The target was an MmcQ/YjbR family DNA-binding protein from Proteiniclasticum sp. QWL-01.

Target sequence: MAIHKSDQFSQRIRDVIEADWSVRPDRPWPDQPRYEVFRHQLSGKWFGVMMVIAGDKIGLAGPDPAAILNLKGDPLQISFLLCQPGFRPAWHMNKKHWFTVLLDGTVGIEPIRELIRISHGLTE

Starting nanobody (the binder, numbered sequentially): QVQLVESGGGLVQAGGSLRLSCAASRSISIAFSMGWYRQAPGKQRELVADIEQDGDTDYADSVKGRFTIARDNAKNTAYLQMNSLKPEDTAVYYCNANWPLGNGAELWGQGTQVTVSS

The two are predicted to dock like this:
Amino acid sequence: MAIHKSDQFSQRIRDVIEADWSVRPDRPWPDQPRYEVFRHQLSGKWFGVMMVIAGDKIGLAGPDPAAILNLKGDPLQISFLLCQPGFRPAWHMNKKHWFTVLLDGTVGIEPIRELIRISHGLTE
Amino acid sequence: QVQLVESGGGLVQAGGSLRLSCAASRSISIAFSMGWYRQAPGKQRELVADIEQDGDTDYADSVKGRFTIARDNAKNTAYLQMNSLKPEDTAVYYCNANWPLGNGAELWGQGTQVTVSS
């Protein structure tokens, strides 16, 4: 069985989150099995939301599925990131405080790891 | 299926207060955000207030300092406290929840009328 490259990348991100923060995702929406939430253990606050959505919802060409991760950032960080490839205004979440990163390899694992660390700290 | 039901609207004198409630038929702890929009006759619907899953809030400039949004996850309800009401606040107020529906569409209530008289 062939594994989609984006699925492999998403799994590496889940592995990083588990390794660094001991957090496994949950799936609070039964009718959206590809939507996953990473949350702080004590407060229940979300620090990451991983989703698969139609690409045209976030300004990509065509409706092909795109894997994304929503993370929290401060507004200055977000304005800088939106100038870089692989970043989009947040899907579904407040665009002032959240942003979307594409999980297609455009942004490497280590930059995403640092962005997750920032989001985790901002949602404490 | 998810339903949002607004309540608390009505007629109030300028300077008065109202508290709007939005009761959800599912747990609001799993909504990305809850919010209030308003639409006056002949105008476009505008954001009034939004509250994210983590409690961060955002307000339209025209209501800052007068309106407060809150959510009570235990009661599956979002609230909009409206103080120092002005005739310009007259509108139908709609509750909005950002749930991940199949096509990504936002969920809206039927709306509640707020009328502020001088």
């Amino acid at each position: 069985m062939a594994i989609h490259k984006s699925d492999q990348f998403s799994q590496r991100i889940r592995d990083v989150i588990e390794a660094d923060w001991s957090v496994r995702p949950d799936r609070p929406w039964p009718d959206q099995p590809r939507y996953e939430v990473f949350r702080h253990q004590l407060s229940g606050k979300w620090f990451g939301v991983m989703m698969v959505i139609a690409g045209d919802k976030i300004g990509l060409a065509g409706p092909d599925p795109a894997a994304i991760l929503n993370l929290k950032g401060d507004p200055l960080q977000i304005s800088f990131l939106l100038c870089q490839p692989g970043f989009r205004p947040a899907w579904h979440m407040n665009k002032k405080h959240w942003f979307t990163v594409l999980l297609d390899g455009t942004v490497g694992i280590e930059p995403i790891r640092e962005l997750i660390r920032i989001s985790h700290g901002l949602t404490e | 299926q998810v339903q949002l039901v607004e309540s608390g609207g009505g007629l109030v004198q300028a300077g008065g207060s109202l508290r709007l409630s939005c009761a959800a038929s599912r747990s609001i702890s799993i909504a990305f955000s809850m919010g209030w929009y308003r639409q006056a006759p002949g105008k476009q619907r505008e954001l009034v207030a939004d509250i994210e899953q983590d409690g961060d809030t955002d307000y339209a400039d025209s209501v800052k300092g007068r309106f407060t949004i809150a959510r009570d996850n235990a009661k599956n309800t979002a609230y909009l406290q409206m103080n120092s009401l002005k005739p310009e606040d007259t509108a139908v107020y709609y509750c909005n929840a950002n749930w991940p529906l199949g096509n990504g569409a936002e969920l809206w209530g039927q709306g509640t009328q707020v009328t502020v008289s001088s």

All structures and effects of substitutions were inferred from computational predictions, and none was measured.

## Variant 1

The first substitution was N to P at position 98, in the binder's CDR3. N98 had packed against target H92 and hydrogen-bonded to its side chain and backbone. Introducing proline into the starting design, the first baseline, weakened predicted binding. P98 still touched H92 but lost both hydrogen bonds, a likely cost of having no polar side chain.

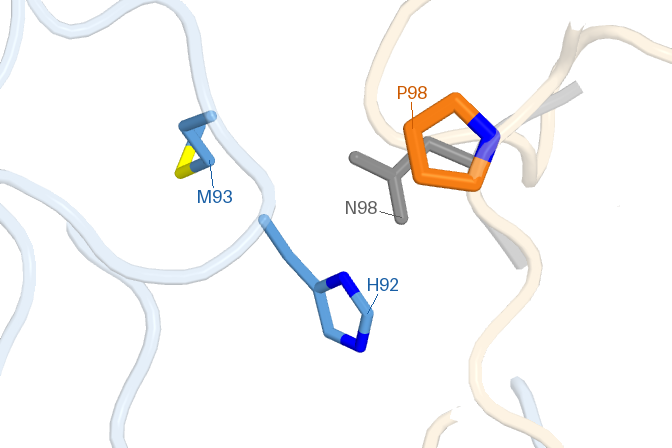
N to P at position 98 beside target H92 and M93, with the old side chain gray, the new one orange and target residues blue. These views use one predicted model apiece and draw its polar contacts as dashes; only those that persist from model to model count as bonds in the text.

## Variant 2

This variant combined F to Y at position 32 (CDR1) and E to Y at position 52 (CDR2). F32 had rested against target W29, W46, V49, H92 and M93, while E52 hydrogen-bonded to target N94 and W98. Applied to the baseline, the pair disfavored predicted binding. No reliable pose emerged, and neither tyrosine could be blamed individually.

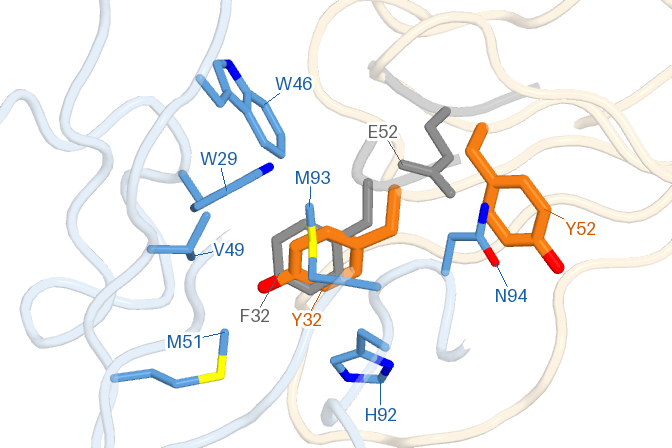
Tyrosines at positions 32 and 52, with target W29, W46, H92, M93 and N94.

## Variant 3

Next came F to L at position 32, Q to R at position 53 (CDR2) and A to V at position 105 (CDR3). F32 had occupied the largely aromatic patch, Q53 had hydrogen-bonded to the backbone of target G44 and W46, and A105 had no stable contact. The result was a far looser predicted binder than the baseline. Its placement was too uncertain to show why.

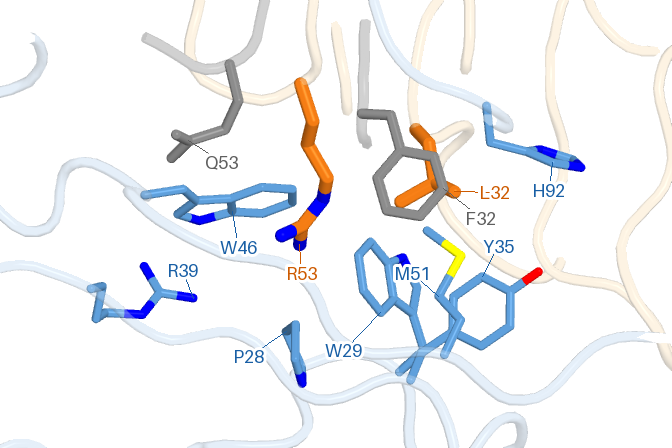
F to L at position 32 and Q to R at position 53, with target W29, R39 and W46.

## Variant 4

Here F to L at position 32 and A to V at position 105 were tried with Q53 intact, F32 again being the only replaced residue with steady contacts. Predicted binding was weakened, again without a dependable pose. The drop was smaller than in variant 3, suggesting that arginine had added to the harm there.

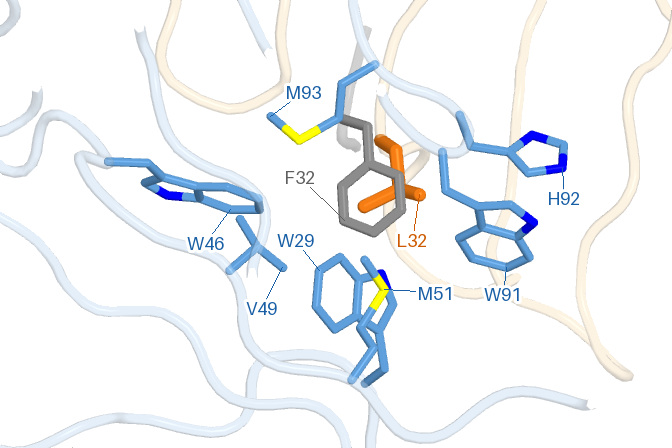
F to L at position 32, with target W29, W46, V49 and M93.

## Variant 5

F to H at position 32 changed only the ring lying against target W29 and W46. It disfavored predicted binding, and the starting design remained the baseline. The pose was uncertain, but a polar ring may have been a poor match for these greasy surroundings.

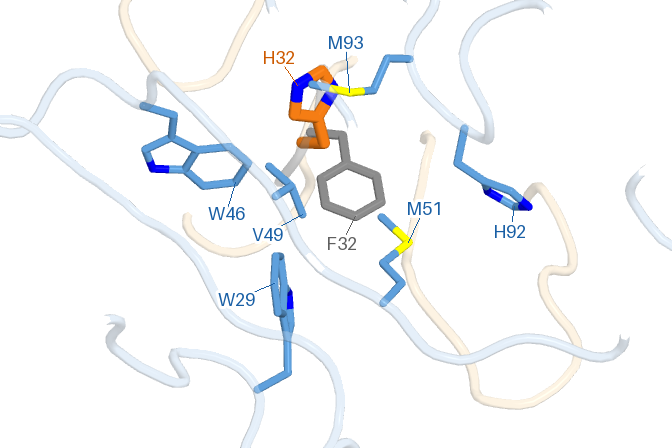
F to H at position 32, with target W29, W46 and H92.

## Variant 6

This variant carried E to L at position 52, Q to R at position 53 and W to F at position 99 (CDR3). E52 and Q53 had made the hydrogen bonds described above, while W99 only grazed target W29 and H92. The result was a far tighter predicted binder and became the baseline.

The pose shifted. L52 packed on target M93 and W98, R53 lay against target W29 and W46 despite the nearby positive charge of R39, and F99 stayed peripheral. Binder F32 reached target Y35, and framework L47 met target N94. Trading polar contacts for nonpolar packing may have suited this tryptophan-rich surface, though no substitution was isolated.

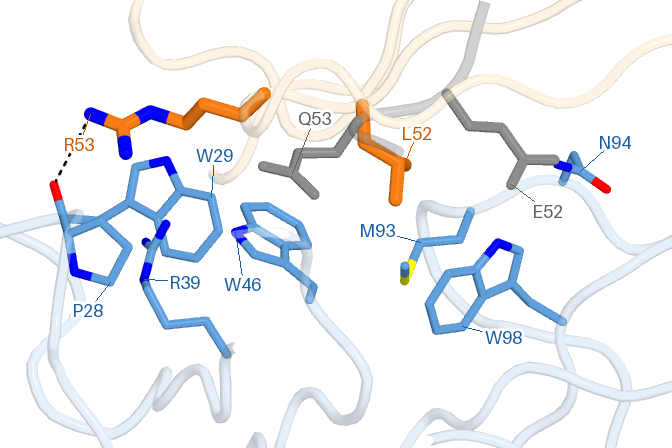
E to L at position 52 and Q to R at position 53, with target W29, R39, W46, M93 and W98.

## Variant 7

F to L at position 32 was now tested alone. In the shifted pose, F32 had touched target W29, Y35, W46, V49, M51 and H92. With leucine in the baseline, predicted binding improved, and the substitution was kept. L32 gave up V49 and M51 but gained M93. The smaller, flexible side chain perhaps fitted the new pose better, since it had brought no gain in variants 3 and 4.

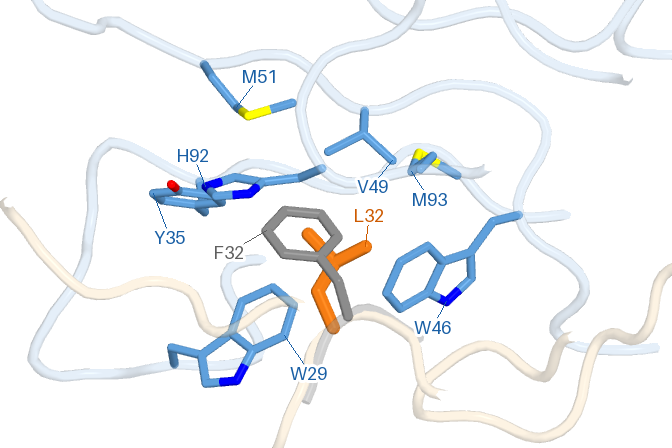
F to L at position 32, with target W29, Y35, W46, H92 and M93.

## Variant 8

P to T at position 100 replaced a CDR3 proline that had packed on target W29 and Y35. It disfavored predicted binding. T100 kept both contacts and added a backbone hydrogen bond to target Q32, so lost contacts did not explain the decline. Proline's rigidity may have helped shape the loop.

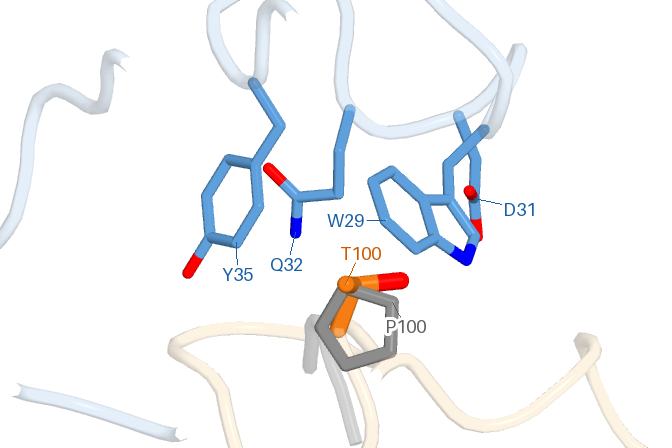
P to T at position 100, with target W29, Q32 and Y35.

## Variant 9

L to I at position 52 accompanied D to S at position 54, both in CDR2. L52 had packed on target W46 and M93, while D54 formed a salt bridge with target R39 and a hydrogen bond with W46. The pair gave a looser predicted binder. I52 retained the packing, but S54 lost both polar interactions, making the missing carboxylate the likelier cause.

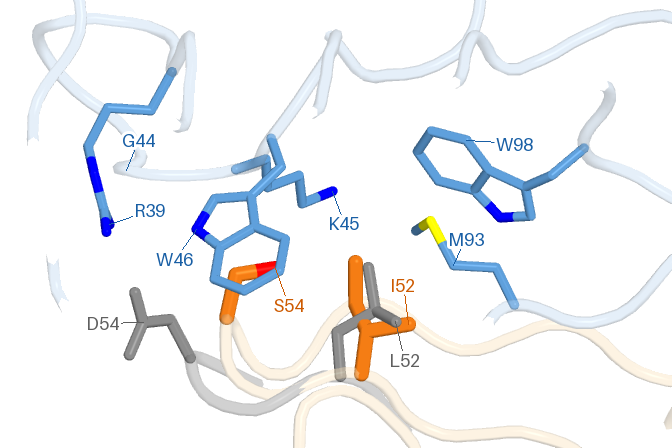
L to I at position 52 and D to S at position 54, with target R39, W46 and M93.

## Variant 10

T to N at position 57 altered a CDR2 residue that had only brushed target K72. Predicted binding was essentially unchanged, and the baseline stood. N57 was equally remote, which probably made the exchange immaterial.

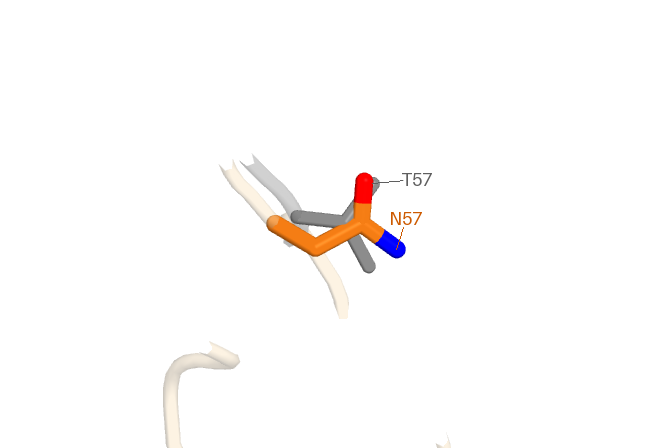
T to N at position 57, with no target residue near enough to draw.

## Variant 11

R to S at position 53 shortened a side chain that had lain across target P28, W29 and W46. It was predicted to be binding-neutral and was not kept. S53 touched only W46, so the arginine's extra packing apparently contributed little, or was offset by its proximity to positively charged target R39.

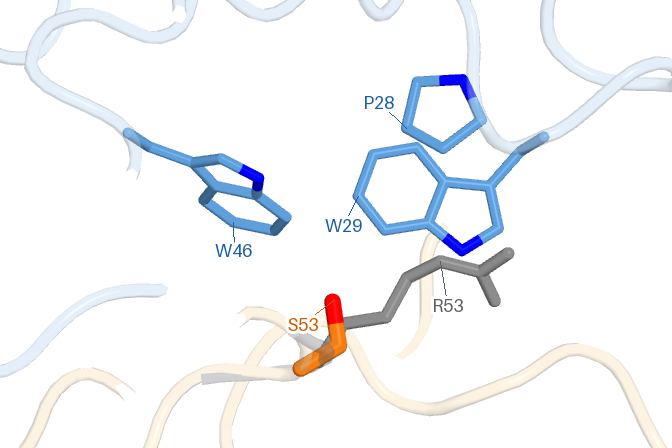
R to S at position 53, with target P28, W29 and W46.

## Variant 12

This variant paired L to W at position 52 with D to P at position 56 (CDR2). L52 had sat against target W46 and M93, while D56 touched target K45 and hydrogen-bonded to the W46 backbone. The result was a far looser predicted binder with no trustworthy pose. Tryptophan may have been too bulky, or proline may have distorted the loop.

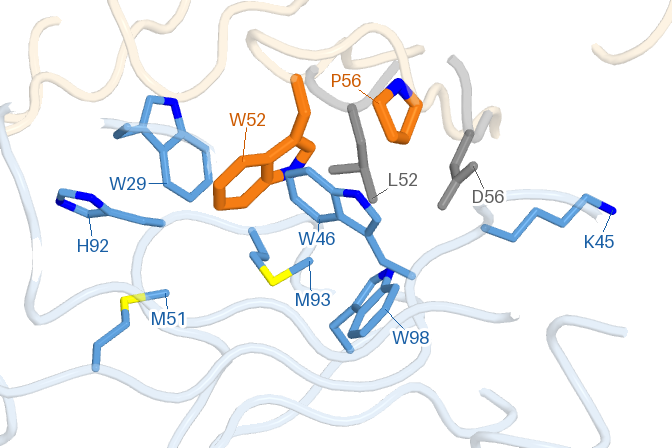
L to W at position 52 and D to P at position 56, with target K45, W46 and M93.

## Variant 13

The substitutions were D to G at position 56, Y to L at position 59 (CDR2) and A to G at position 105. D56 had contacted target K45 and W46, whereas Y59 and A105 only skimmed target H97 and H92, respectively. Predicted binding stayed about level, and none was retained. All three new residues made only marginal contact. The D56 hydrogen bond seemed dispensable, although new packing, including binder L101 on target I53, may have compensated.

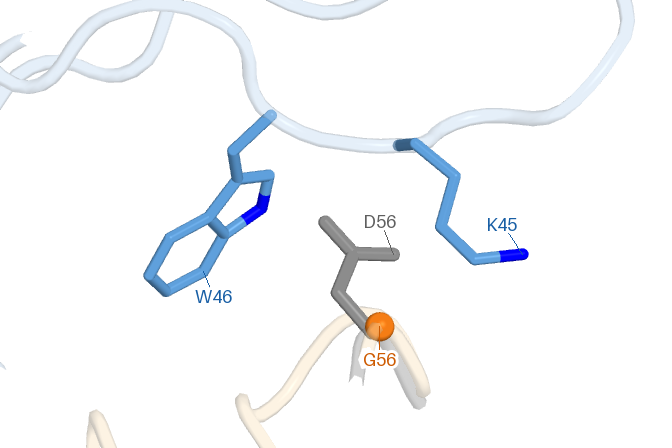
D to G at position 56, with target K45 and W46.

## Variant 14

D to L at position 56 was combined with N to R at position 98. D56 had bonded to the target's W46 backbone, and N98 to target H92. Together they strongly disfavored predicted binding, and no credible pose was found. A long arginine may not have fitted beside H92, consistent with a need for a small polar residue, but the leucine could also have contributed.

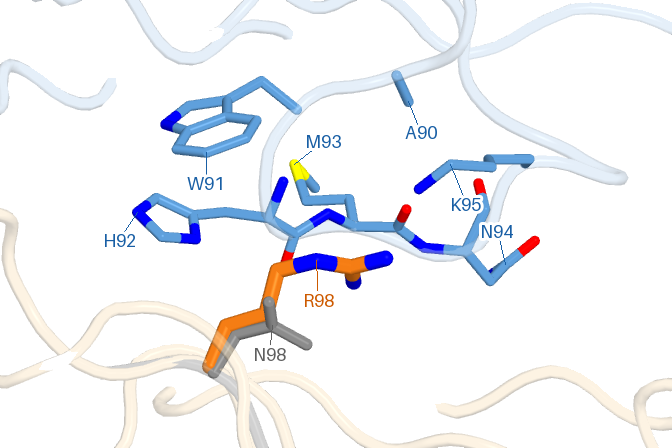
N to R at position 98, overlaid on the earlier design's pose, with target W91, H92 and M93.

## Variant 15

S to A at position 33 (CDR1) came with A to V at position 105. S33 had hydrogen-bonded to the backbone of target H92, which A105 scarcely reached. The result was a tighter predicted binder and became the baseline.

Both new residues only grazed H92, but neighboring CDR3 residues gained hydrogen bonds: the binder's G102 backbone to target Q32 and Y35, and binder N103 to target R34. The benefit was probably indirect, through a repositioned loop, and could not be assigned to either substitution.

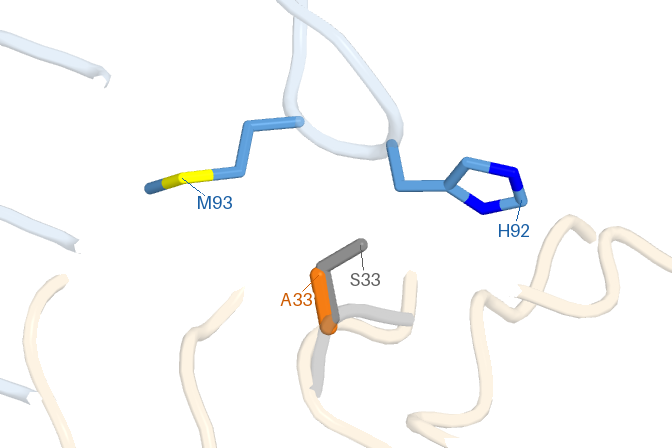
S to A at position 33, with target H92 and M93.

## Variant 16

This variant combined L to V at position 32, A to Y at position 33 and R to I at position 53. L32 had packed on target W29, Y35, W46 and M93, A33 had skimmed target H92, and R53 had covered target P28, W29 and W46. Predicted binding was greatly weakened.

V32 and I53 each reached only W29 and W46, while Y33 pressed on target M93 and N94. Binder D54 lost its salt bridge to target R39, although binder D56 gained one to target K72. An underfilled patch or a crowding tyrosine could have unseated the binder.

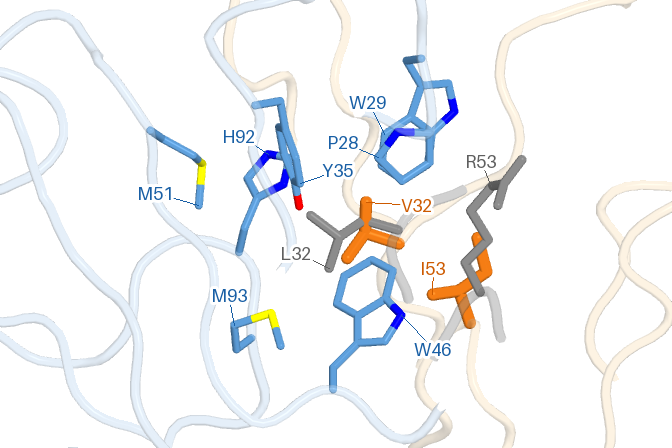
L to V at position 32 and R to I at position 53, with target W29, Y35, W46 and M93.

## Variant 17

L to F at position 32 was paired with D to T at position 56. L32 had filled the aromatic patch, while D56 now only brushed target residues such as K45 and K72. The pair strongly disfavored predicted binding. T56 stayed peripheral and F32 added target V49, M51 and H92, but binder D54 lost its salt bridge to target R39. The larger ring may have displaced CDR2. This agreed with variant 7, although threonine's share was unresolved.

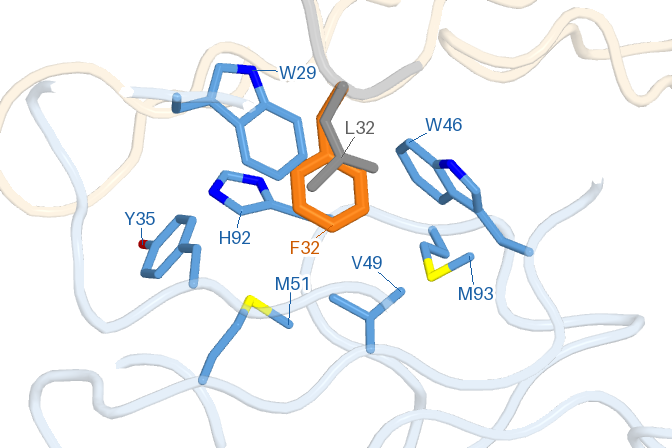
L to F at position 32, with target W29, Y35, W46, V49 and M51.

## Variant 18

P to S at position 100 removed the ring that had rested on target W29 and Y35. The result was a far looser predicted binder with no reliable pose. As with threonine, the loop may have lost rigidity, and serine also offered less surface for packing.

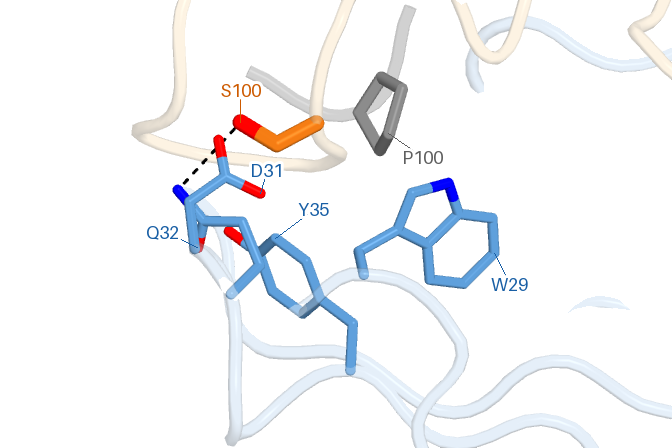
P to S at position 100, with target W29, Q32 and Y35.

## Final design and target preferences

Variant 15 was the best overall, with a confidently modelled interface and far better predicted binding than the start. It carried L32, A33, L52, R53, F99 and V105.

Final sequence: QVQLVESGGGLVQAGGSLRLSCAASRSISIALAMGWYRQAPGKQRELVADILRDGDTDYADSVKGRFTIARDNAKNTAYLQMNSLKPEDTAVYYCNANFPLGNGVELWGQGTQVTVSS

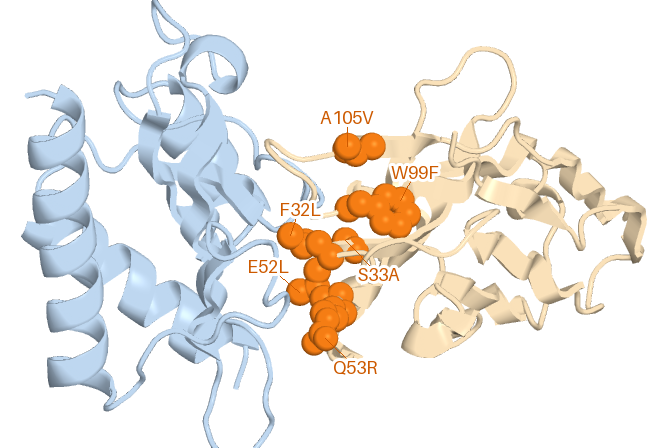
The final complex, with the target pale blue, the binder pale orange and side chains that differ from the start as orange spheres.

The predictions favored medium-sized hydrophobic side chains against target W29, Y35, W46, M93 and W98, supplied by binder L32 and L52 and supported by a rigid P100. Around this core they favored an acidic residue at binder position 54, facing target R39, and asparagine at position 98, facing target H92. The final model also paired binder D50 with target N94, binder D58 with target K72, and binder residues 102 to 104 with target Q32, R34 and Y35, though these positions were never varied.

Binder positions 53 and 57 tolerated the small polar replacements tried alone. The predictions argued against replacing N98 or P100 and against aromatic rings at position 32 in the final pose. Less certainly, because they came from combined substitutions, they also disfavored bulky aromatics at positions 33 and 52 and loss of the charge at position 54.